# Minibinder design against a WYL domain-containing protein

The target is a WYL domain-containing protein from Eubacteriales, and the sequence used here may represent just one of its domains.

Target sequence: MPKLKETPVQRMERVFRAAVFYGLERRAETIDDLAKRAPNARSTTYRRVRIPRTCTFEEGLFYIPKFLNDRQLCEMWGVEYHGITPEDVAAVIEGKDKNI

The site is a mostly helical surface, largely nonpolar but with several charged side chains. The binder has 68 residues.

Starting design: QKELEEIIEELAKENGIDPELFRAAVKALQKKVDEELAGLDEEEREAARSFALAARLEEFLRVIRRRR

Modelled complex:
Amino acid sequence: MPKLKETPVQRMERVFRAAVFYGLERRAETIDDLAKRAPNARSTTYRRVRIPRTCTFEEGLFYIPKFLNDRQLCEMWGVEYHGITPEDVAAVIEGKDKNI
Amino acid sequence: QKELEEIIEELAKENGIDPELFRAAVKALQKKVDEELAGLDEEEREAARSFALAARLEEFLRVIRRRR
């Protein structure tokens, strides 16, 4: 049996779930409270928190900004807090980047 | 695909970014996501692509917003 390594998806989901749980706890909220303002029905909201890879793009853009800080976003991808630099972003914005 | 295009247009407007430039940025982020997930089989890669792209795009948008 090969030694298990955390896949990128597993890391992404672990970091996301930890961020959501922590954020709800700090705000004294439950997943039911989150579901009241989420784009999904209650049962679907529970599933998105448990299995974040099932999120659509639009759903990801709802949950990720609300719960993940910059360090957690970098952790999702296994990089230090400085994963994307201002120079990288500036190059893309200025139209100098064609096919990264 | 249709939903992605609408979301891109809305985000570009909200953030004051040239839509054409922003579409290029999203395409670059899609490539980065595909590279990050390249070690996974196709089914697993497809399942995670949208969530991964959303994470990368939020990271990108945060850098843009902080420069203002």

Every structure and binding outcome described here is computed, and none is measured.

Binder helix 3 supplies most of the starting interface, running from target Val9 and Phe57 past target Ile64 and Trp77 to target Asp70 and Val89. Binder helices 1 and 2 add flanking contacts. Each variant carries substitutions in the binder and is compared with the incumbent, the best design up to that point.

## 1. A54I

Binder Ala54, in helix 3, sits against target Phe57, Gly60 and Leu61. With isoleucine here, the variant comes out behind in the prediction and is dropped. It cannot be placed reliably on the target. The likely cause is crowding: the target's glycine lets the helices approach closely, leaving room for a methyl group but perhaps little more.

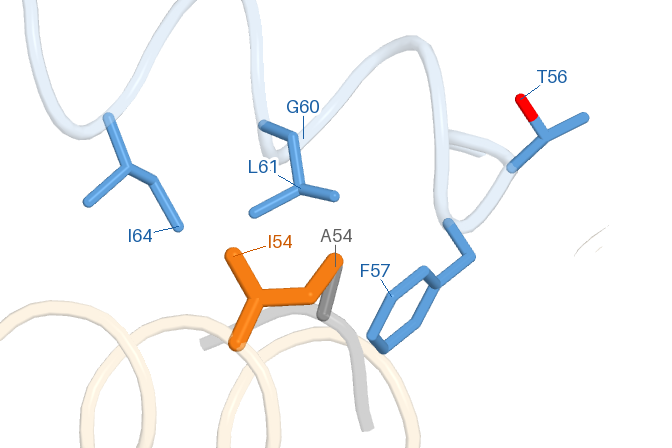
A54I beside target Phe57, Gly60 and Leu61, with the old side chain gray, the new one orange and target residues blue. The close-ups each come from a single predicted structure, whose polar contacts are dashed; a bond that most other predictions lack is treated as absent in the text.

## 2. K31Y/R62V

Binder Lys31, in helix 2, hydrogen-bonds to the backbone of target Asn99 and Ile100. Binder Arg62, in helix 3, bonds to the backbone of target Leu68, forms a salt bridge with target Asp70 and lies against target Leu73. The pair is predicted to be strongly deleterious, so the incumbent stays. No dependable binding arrangement emerges. Valine can replace neither of arginine's polar interactions, a plausible cause, although the tyrosine may contribute.

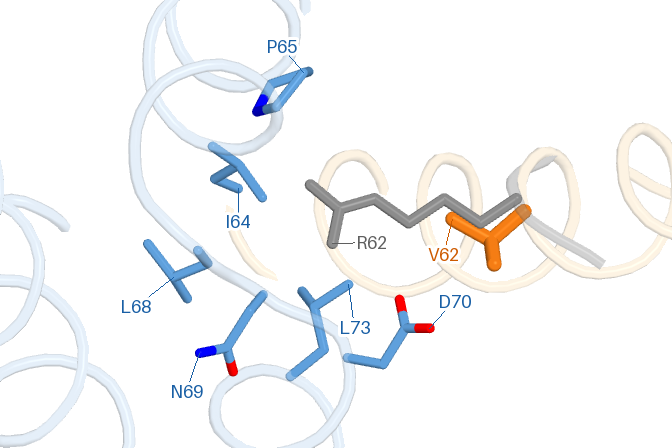
R62V laid onto the earlier design's pose, near target Leu68, Asp70 and Leu73.

## 3. L53V/A55G

In binder helix 3, Leu53 touches target Phe57, while binder Ala55 meets target Trp77. Shortening both is predicted to be neutral and is not adopted. The valine still reaches target Phe57, whereas the glycine only grazes its surroundings. Contacts elsewhere are both gained and lost, and may offset one another.

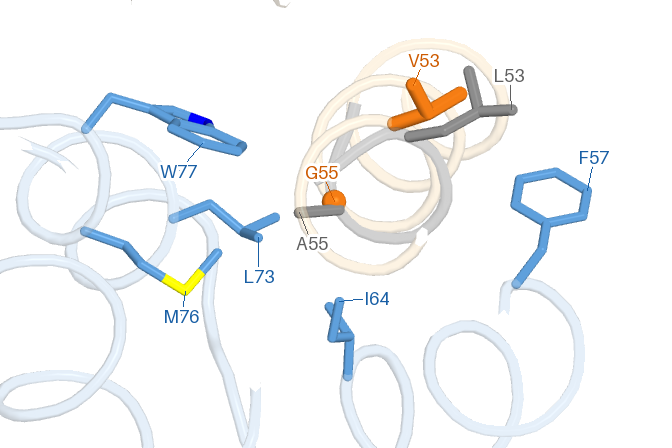
L53V/A55G with target Phe57, Met76 and Trp77.

## 4. E59Q/R62D

Binder Glu59 rests on target Ile84, one helical turn from binder Arg62 and its salt bridge to target Asp70. The variant is inferior by the score and is set aside. Its position on the target is uncertain. Aspartate would put a negative charge near target Asp70, so repulsion is a reasonable suspicion, though the two substitutions are not separated.

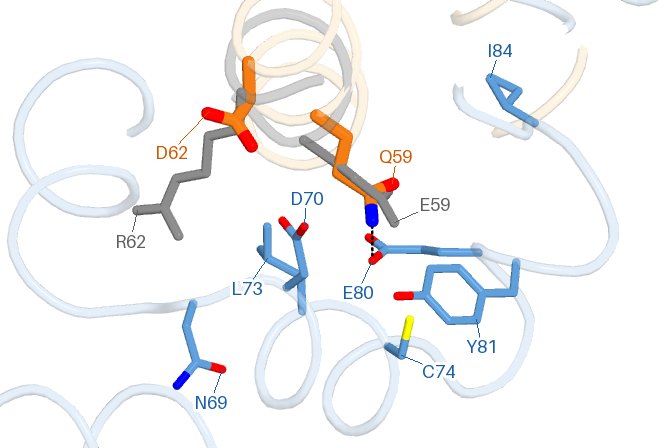
E59Q/R62D with target Asp70, Leu73 and Ile84.

## 5. R66I/R67Y

At the end of binder helix 3, Arg66 pairs with target Asp70, and binder Arg67 skims target Pro86 and Ala90. The variant comes out level in the prediction, leaving the incumbent in place. Tyrosine settles against target Pro86, while isoleucine makes no lasting contact. This second salt bridge seems dispensable, unless the tyrosine compensates for it.

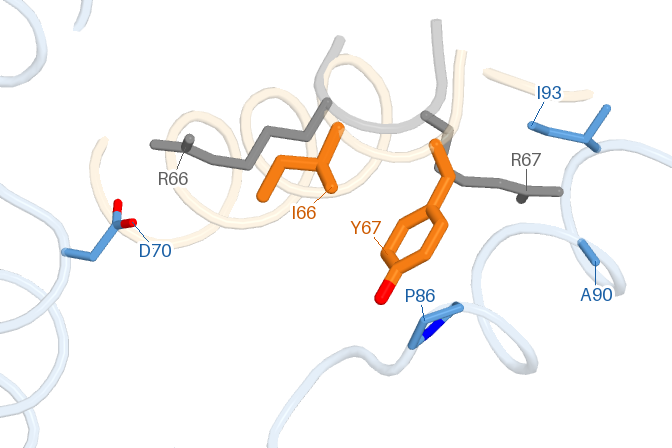
R66I/R67Y with target Asp70, Pro86 and Ala90.

## 6. L40F/S50M

Binder Leu40, in the loop before helix 3, contacts target Thr7 and Val9. Binder Ser50, within that helix, contacts target Thr56 and Phe57. The substitutions make no clear computed difference and are not kept. Phenylalanine shifts to target Pro8, and methionine retains target Phe57. The larger side chains appear to rearrange the packing without improving it.

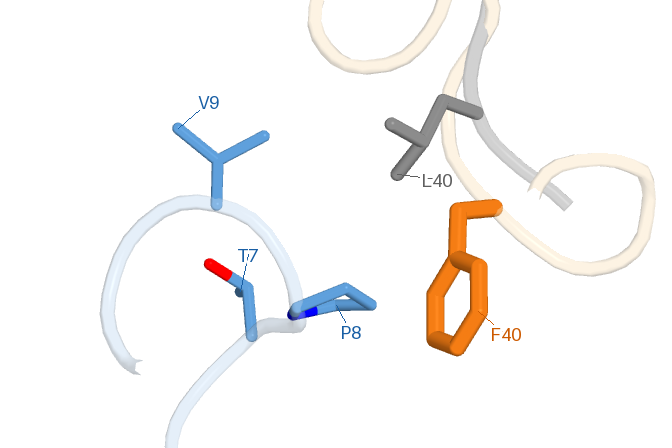
L40F with target Thr7, Pro8 and Val9.

## 7. F51W/E58L

Binder Phe51, in helix 3, fills a pocket lined by target Met12, Phe16, Pro52, Cys55, Gly60, Ile64 and Met76. Binder Glu58 lies over target Ile64 and Pro65. The combination is computed to be unfavorable, and the incumbent holds. Tryptophan gains target Tyr63 and Trp77 but loses target Met12 and Pro52, while leucine keeps glutamate's partners and adds target Leu61. The larger ring may fit less well, but the contacts do not clearly explain the decline.

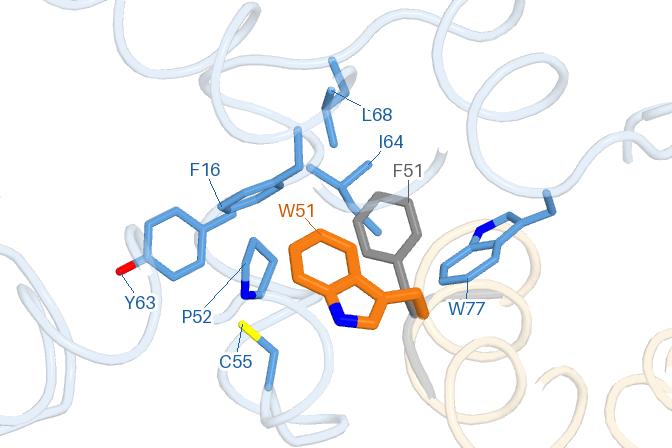
F51W with target Phe16, Pro52, Tyr63 and Trp77, the old binder laid onto the new pose.

## 8. K31I/E59L

Binder Lys31 bonds to the backbone at the target's C terminus, and binder Glu59 touches target Ile84. Making both nonpolar is predicted to be neutral, so neither substitution goes forward. Isoleucine has no persistent partner, and leucine moves to target Leu73. The lysine's hydrogen bonds seem to matter little, which points toward binder Arg62 as the costlier loss in variant 2.

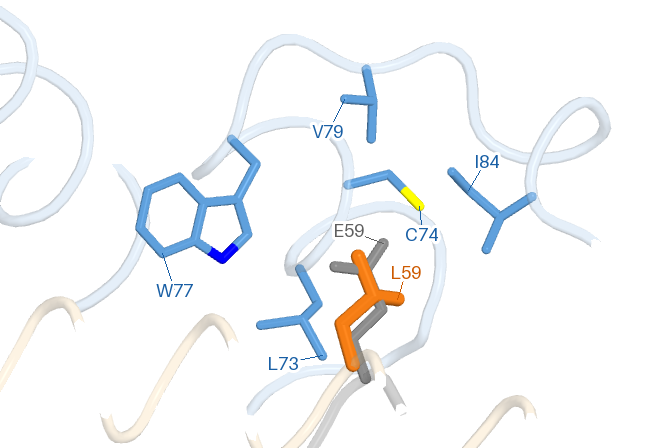
E59L with target Leu73, Trp77 and Ile84.

## 9. E59A/R62F

Alanine replaces binder Glu59 beside target Ile84, and phenylalanine replaces binder Arg62, which engages target Leu68, Asp70 and Leu73. This variant comes out behind in the prediction and is discarded. Alanine touches target Trp77, and the ring lies against target Asp70 with no salt bridge or hydrogen bond. Bulk probably cannot stand in for arginine's polar chemistry, although the alanine may share responsibility.

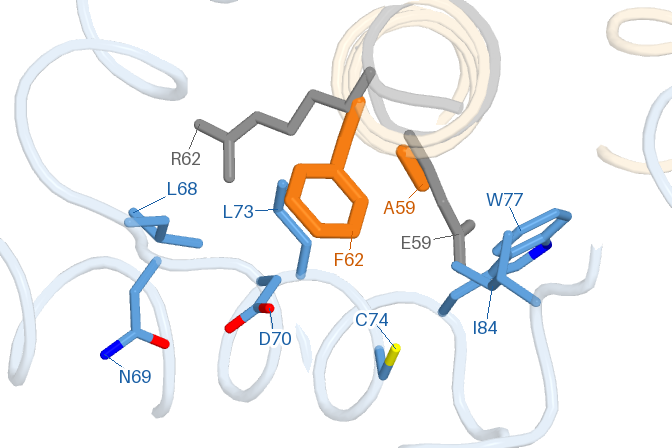
E59A/R62F with target Leu68, Asp70 and Trp77.

## 10. L53Y/E58F

Binder Leu53 leans on target Phe57, and binder Glu58 on target Ile64 and Pro65. Aromatic rings at both positions are computed to be highly unfavorable, and the starting design remains the incumbent. The modelled complex is too uncertain to assign contacts. The rings may obstruct the close approach of helix 3, or the glutamate, also removed in variant 7, may matter in itself.

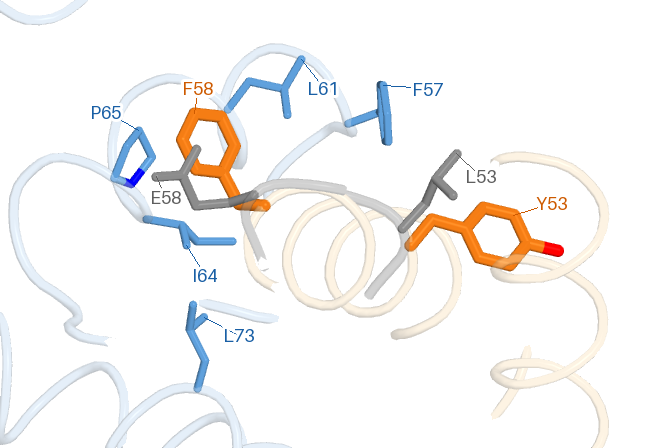
L53Y/E58F with target Phe57, Ile64 and Pro65.

## 11. L21A/E59Q

Binder Leu21, in helix 2, contacts target Ile93, while binder Glu59 contacts target Ile84. The variant comes out ahead in the prediction and becomes the incumbent. Alanine only brushes target Val92 and Ile93, and glutamine lies against target Leu73. Removing a charge beside nonpolar residues may help, but uncharged replacements bring no gain in variants 4, 8 and 9, so L21A could be just as important. The result does suggest that R62D is the liability in variant 4.

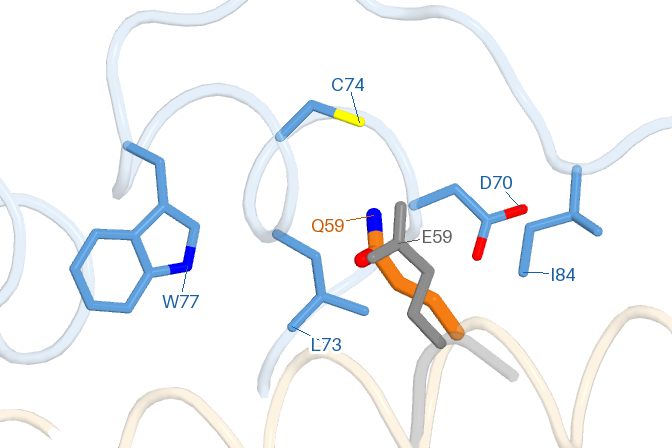
E59Q with target Leu73, Trp77 and Ile84.

## 12. E44A/V63E

In the new incumbent, binder Glu44, early in helix 3, hydrogen-bonds to target Thr7 and touches target Val9. Binder Val63 meets target Val89. The score is essentially unchanged, and the pair is not retained. Alanine has no stable contact, while the new glutamate reaches target Pro86. Neither original interaction appears essential.

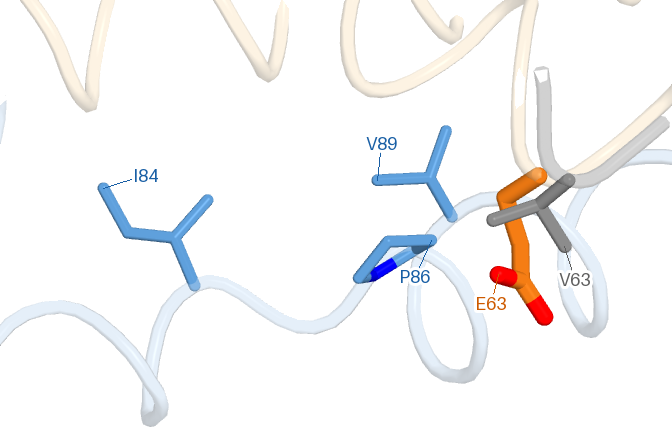
V63E with target Ile84, Pro86 and Val89.

## 13. A47E

Binder Ala47, in helix 3, scarcely reaches target Arg53. Glutamate here is predicted to be beneficial and is carried forward. The longer side chain lies along target Arg53 and forms a salt bridge with it. Because the substitution is made alone, the gain belongs to it, most likely through this charge pairing.

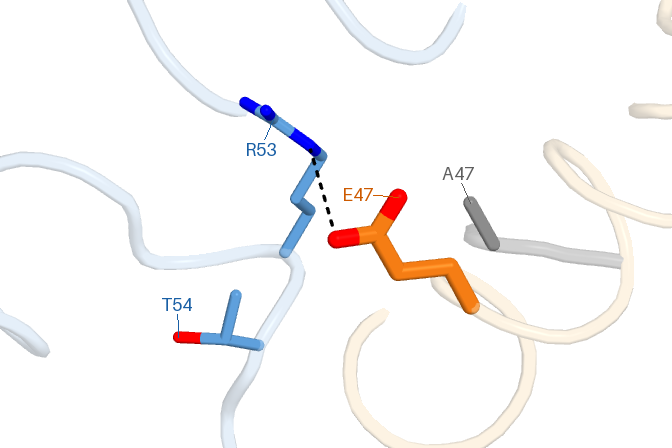
A47E with target Arg53 and Thr54.

## 14. S50V/R66E

Binder Ser50 sits against target Thr56 and Phe57, and binder Arg66 forms a salt bridge with target Asp70. By the score the variant is far inferior, and it is rejected. Valine keeps serine's partners, while glutamate holds no steady contact. Losing the bridge is tolerated in variant 5, so repulsion from target Asp70 is a likelier explanation. Alternatively, valine's branching near the backbone may suit this helix less than serine or the methionine of variant 6.

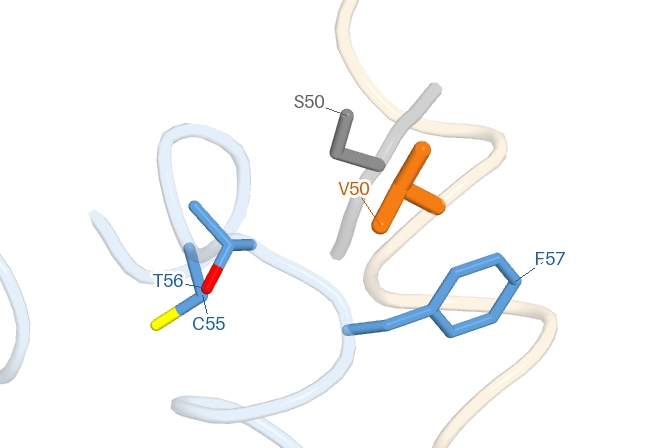
S50V with target Cys55, Thr56 and Phe57.

## 15. K32L

Binder Lys32, in helix 2, makes only glancing contact with target Gly83 and Ile84. Leucine is predicted to be neutral, and the incumbent is unchanged. It does rest on target Ile84, but this added nonpolar contact apparently contributes little.

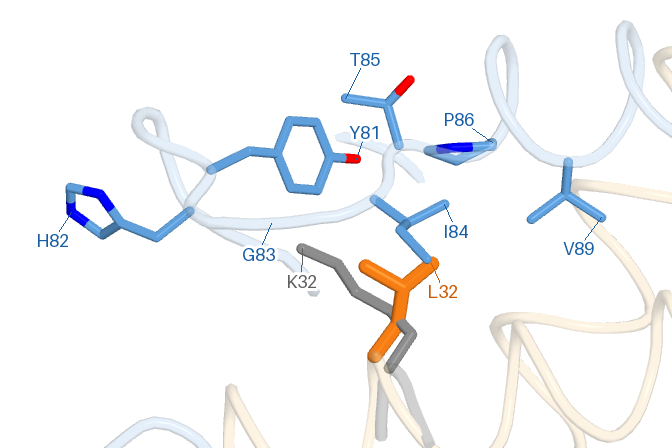
K32L with target Gly83 and Ile84.

## 16. L4A/G16N

Binder Leu4, in helix 1, touches target Phe57, whereas binder Gly16, in a loop, has no regular target partner. The pair is computed to be favorable and joins the incumbent. Alanine still meets target Phe57, asparagine stays off the interface, and binder Lys2 gains a backbone hydrogen bond to target Glu58. A smaller side chain may let the binder's N terminus settle closer, or asparagine may influence the loop, and the two effects cannot be told apart.

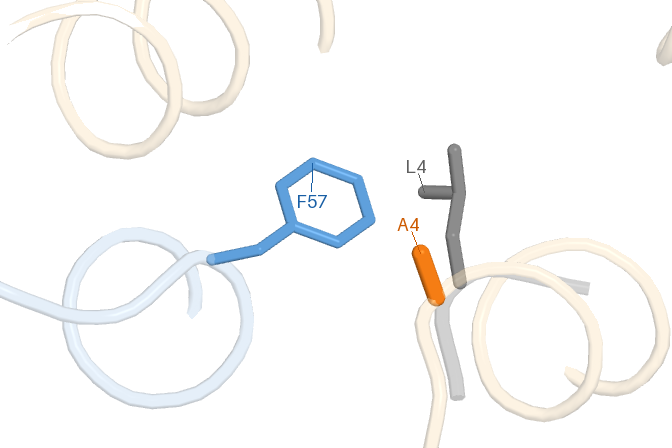
L4A with target Phe57.

## 17. I7L/I8V

In helix 1, binder Ile7 contacts target Phe57 and Glu58, and binder Ile8 also meets target Phe57. The variant is predicted to be deleterious and is not kept. Both new side chains retain their partners, so the local contacts do not explain the result. Elsewhere, binder Leu57 loses target Leu61 as binder Leu11 gains it, which may reflect a subtle shift between the helices.

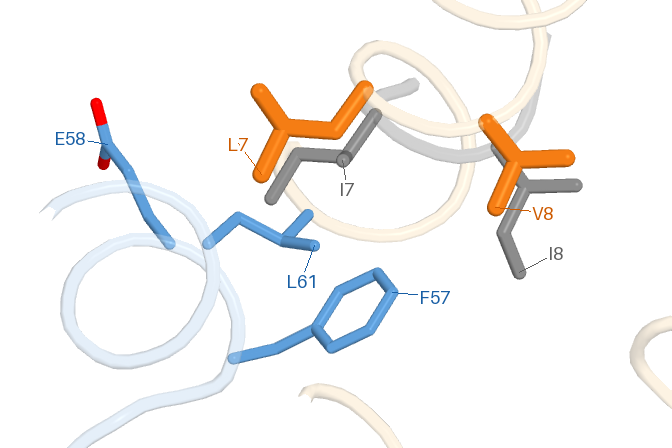
I7L/I8V with target Phe57, Glu58 and Leu61.

## The final design

The best design is variant 16, which carries L4A/G16N/L21A/A47E/E59Q. It comes out far ahead of the starting design in the prediction, and its interface is modelled with confidence.

Final design: QKEAEEIIEELAKENNIDPEAFRAAVKALQKKVDEELAGLDEEEREEARSFALAARLEQFLRVIRRRR

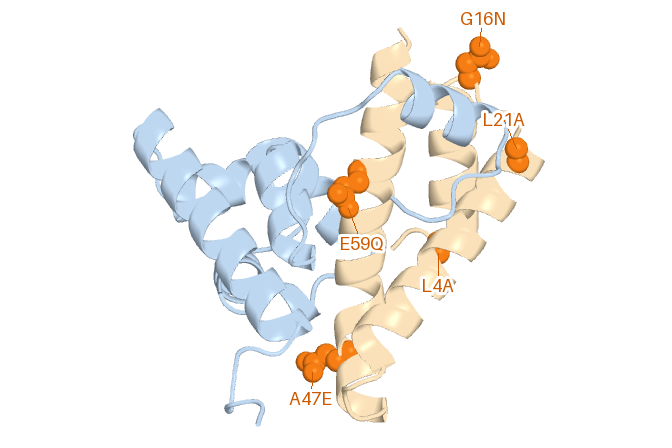
The whole final complex, with the target pale blue, the binder pale orange and side chains that differ from the start as orange spheres.

## What this target wants from a binder

The predictions favor a closely fitted helix with a nonpolar center. Binder Phe51 occupies the pocket around target Phe16, Ile64 and Met76, and a small residue, binder Ala54, faces target Gly60. Binder Ala4, Ile7, Ile8, Leu53 and Leu57 surround target Phe57 with aliphatic side chains.

Around that center, the favored charges complement the target's: binder Glu47 pairs with target Arg53, and binder Arg62 engages target Asp70 and the nearby backbone. The glutamate is supported by a single substitution, the arginine by the decline of every paired variant that removes it. Binder Gln59, which touches target Leu73 and hydrogen-bonds to target Trp77 in the final model, is favored in combination with binder Ala21, as binder Ala4 is with binder Asn16.

The predictions argue directly against isoleucine at binder position 54. With less certainty, because the substitutions come in pairs, they also disfavor larger rings at binder positions 51 and 53, nonpolar residues at 58, acids at 62 or 66, valine at 50 and reshaping the isoleucines at 7 and 8. Nonpolar replacements at outlying binder positions 32, 40 and 67 bring no computed gain, so the better prospect appears to be preserving the central fit while matching the charges beside it.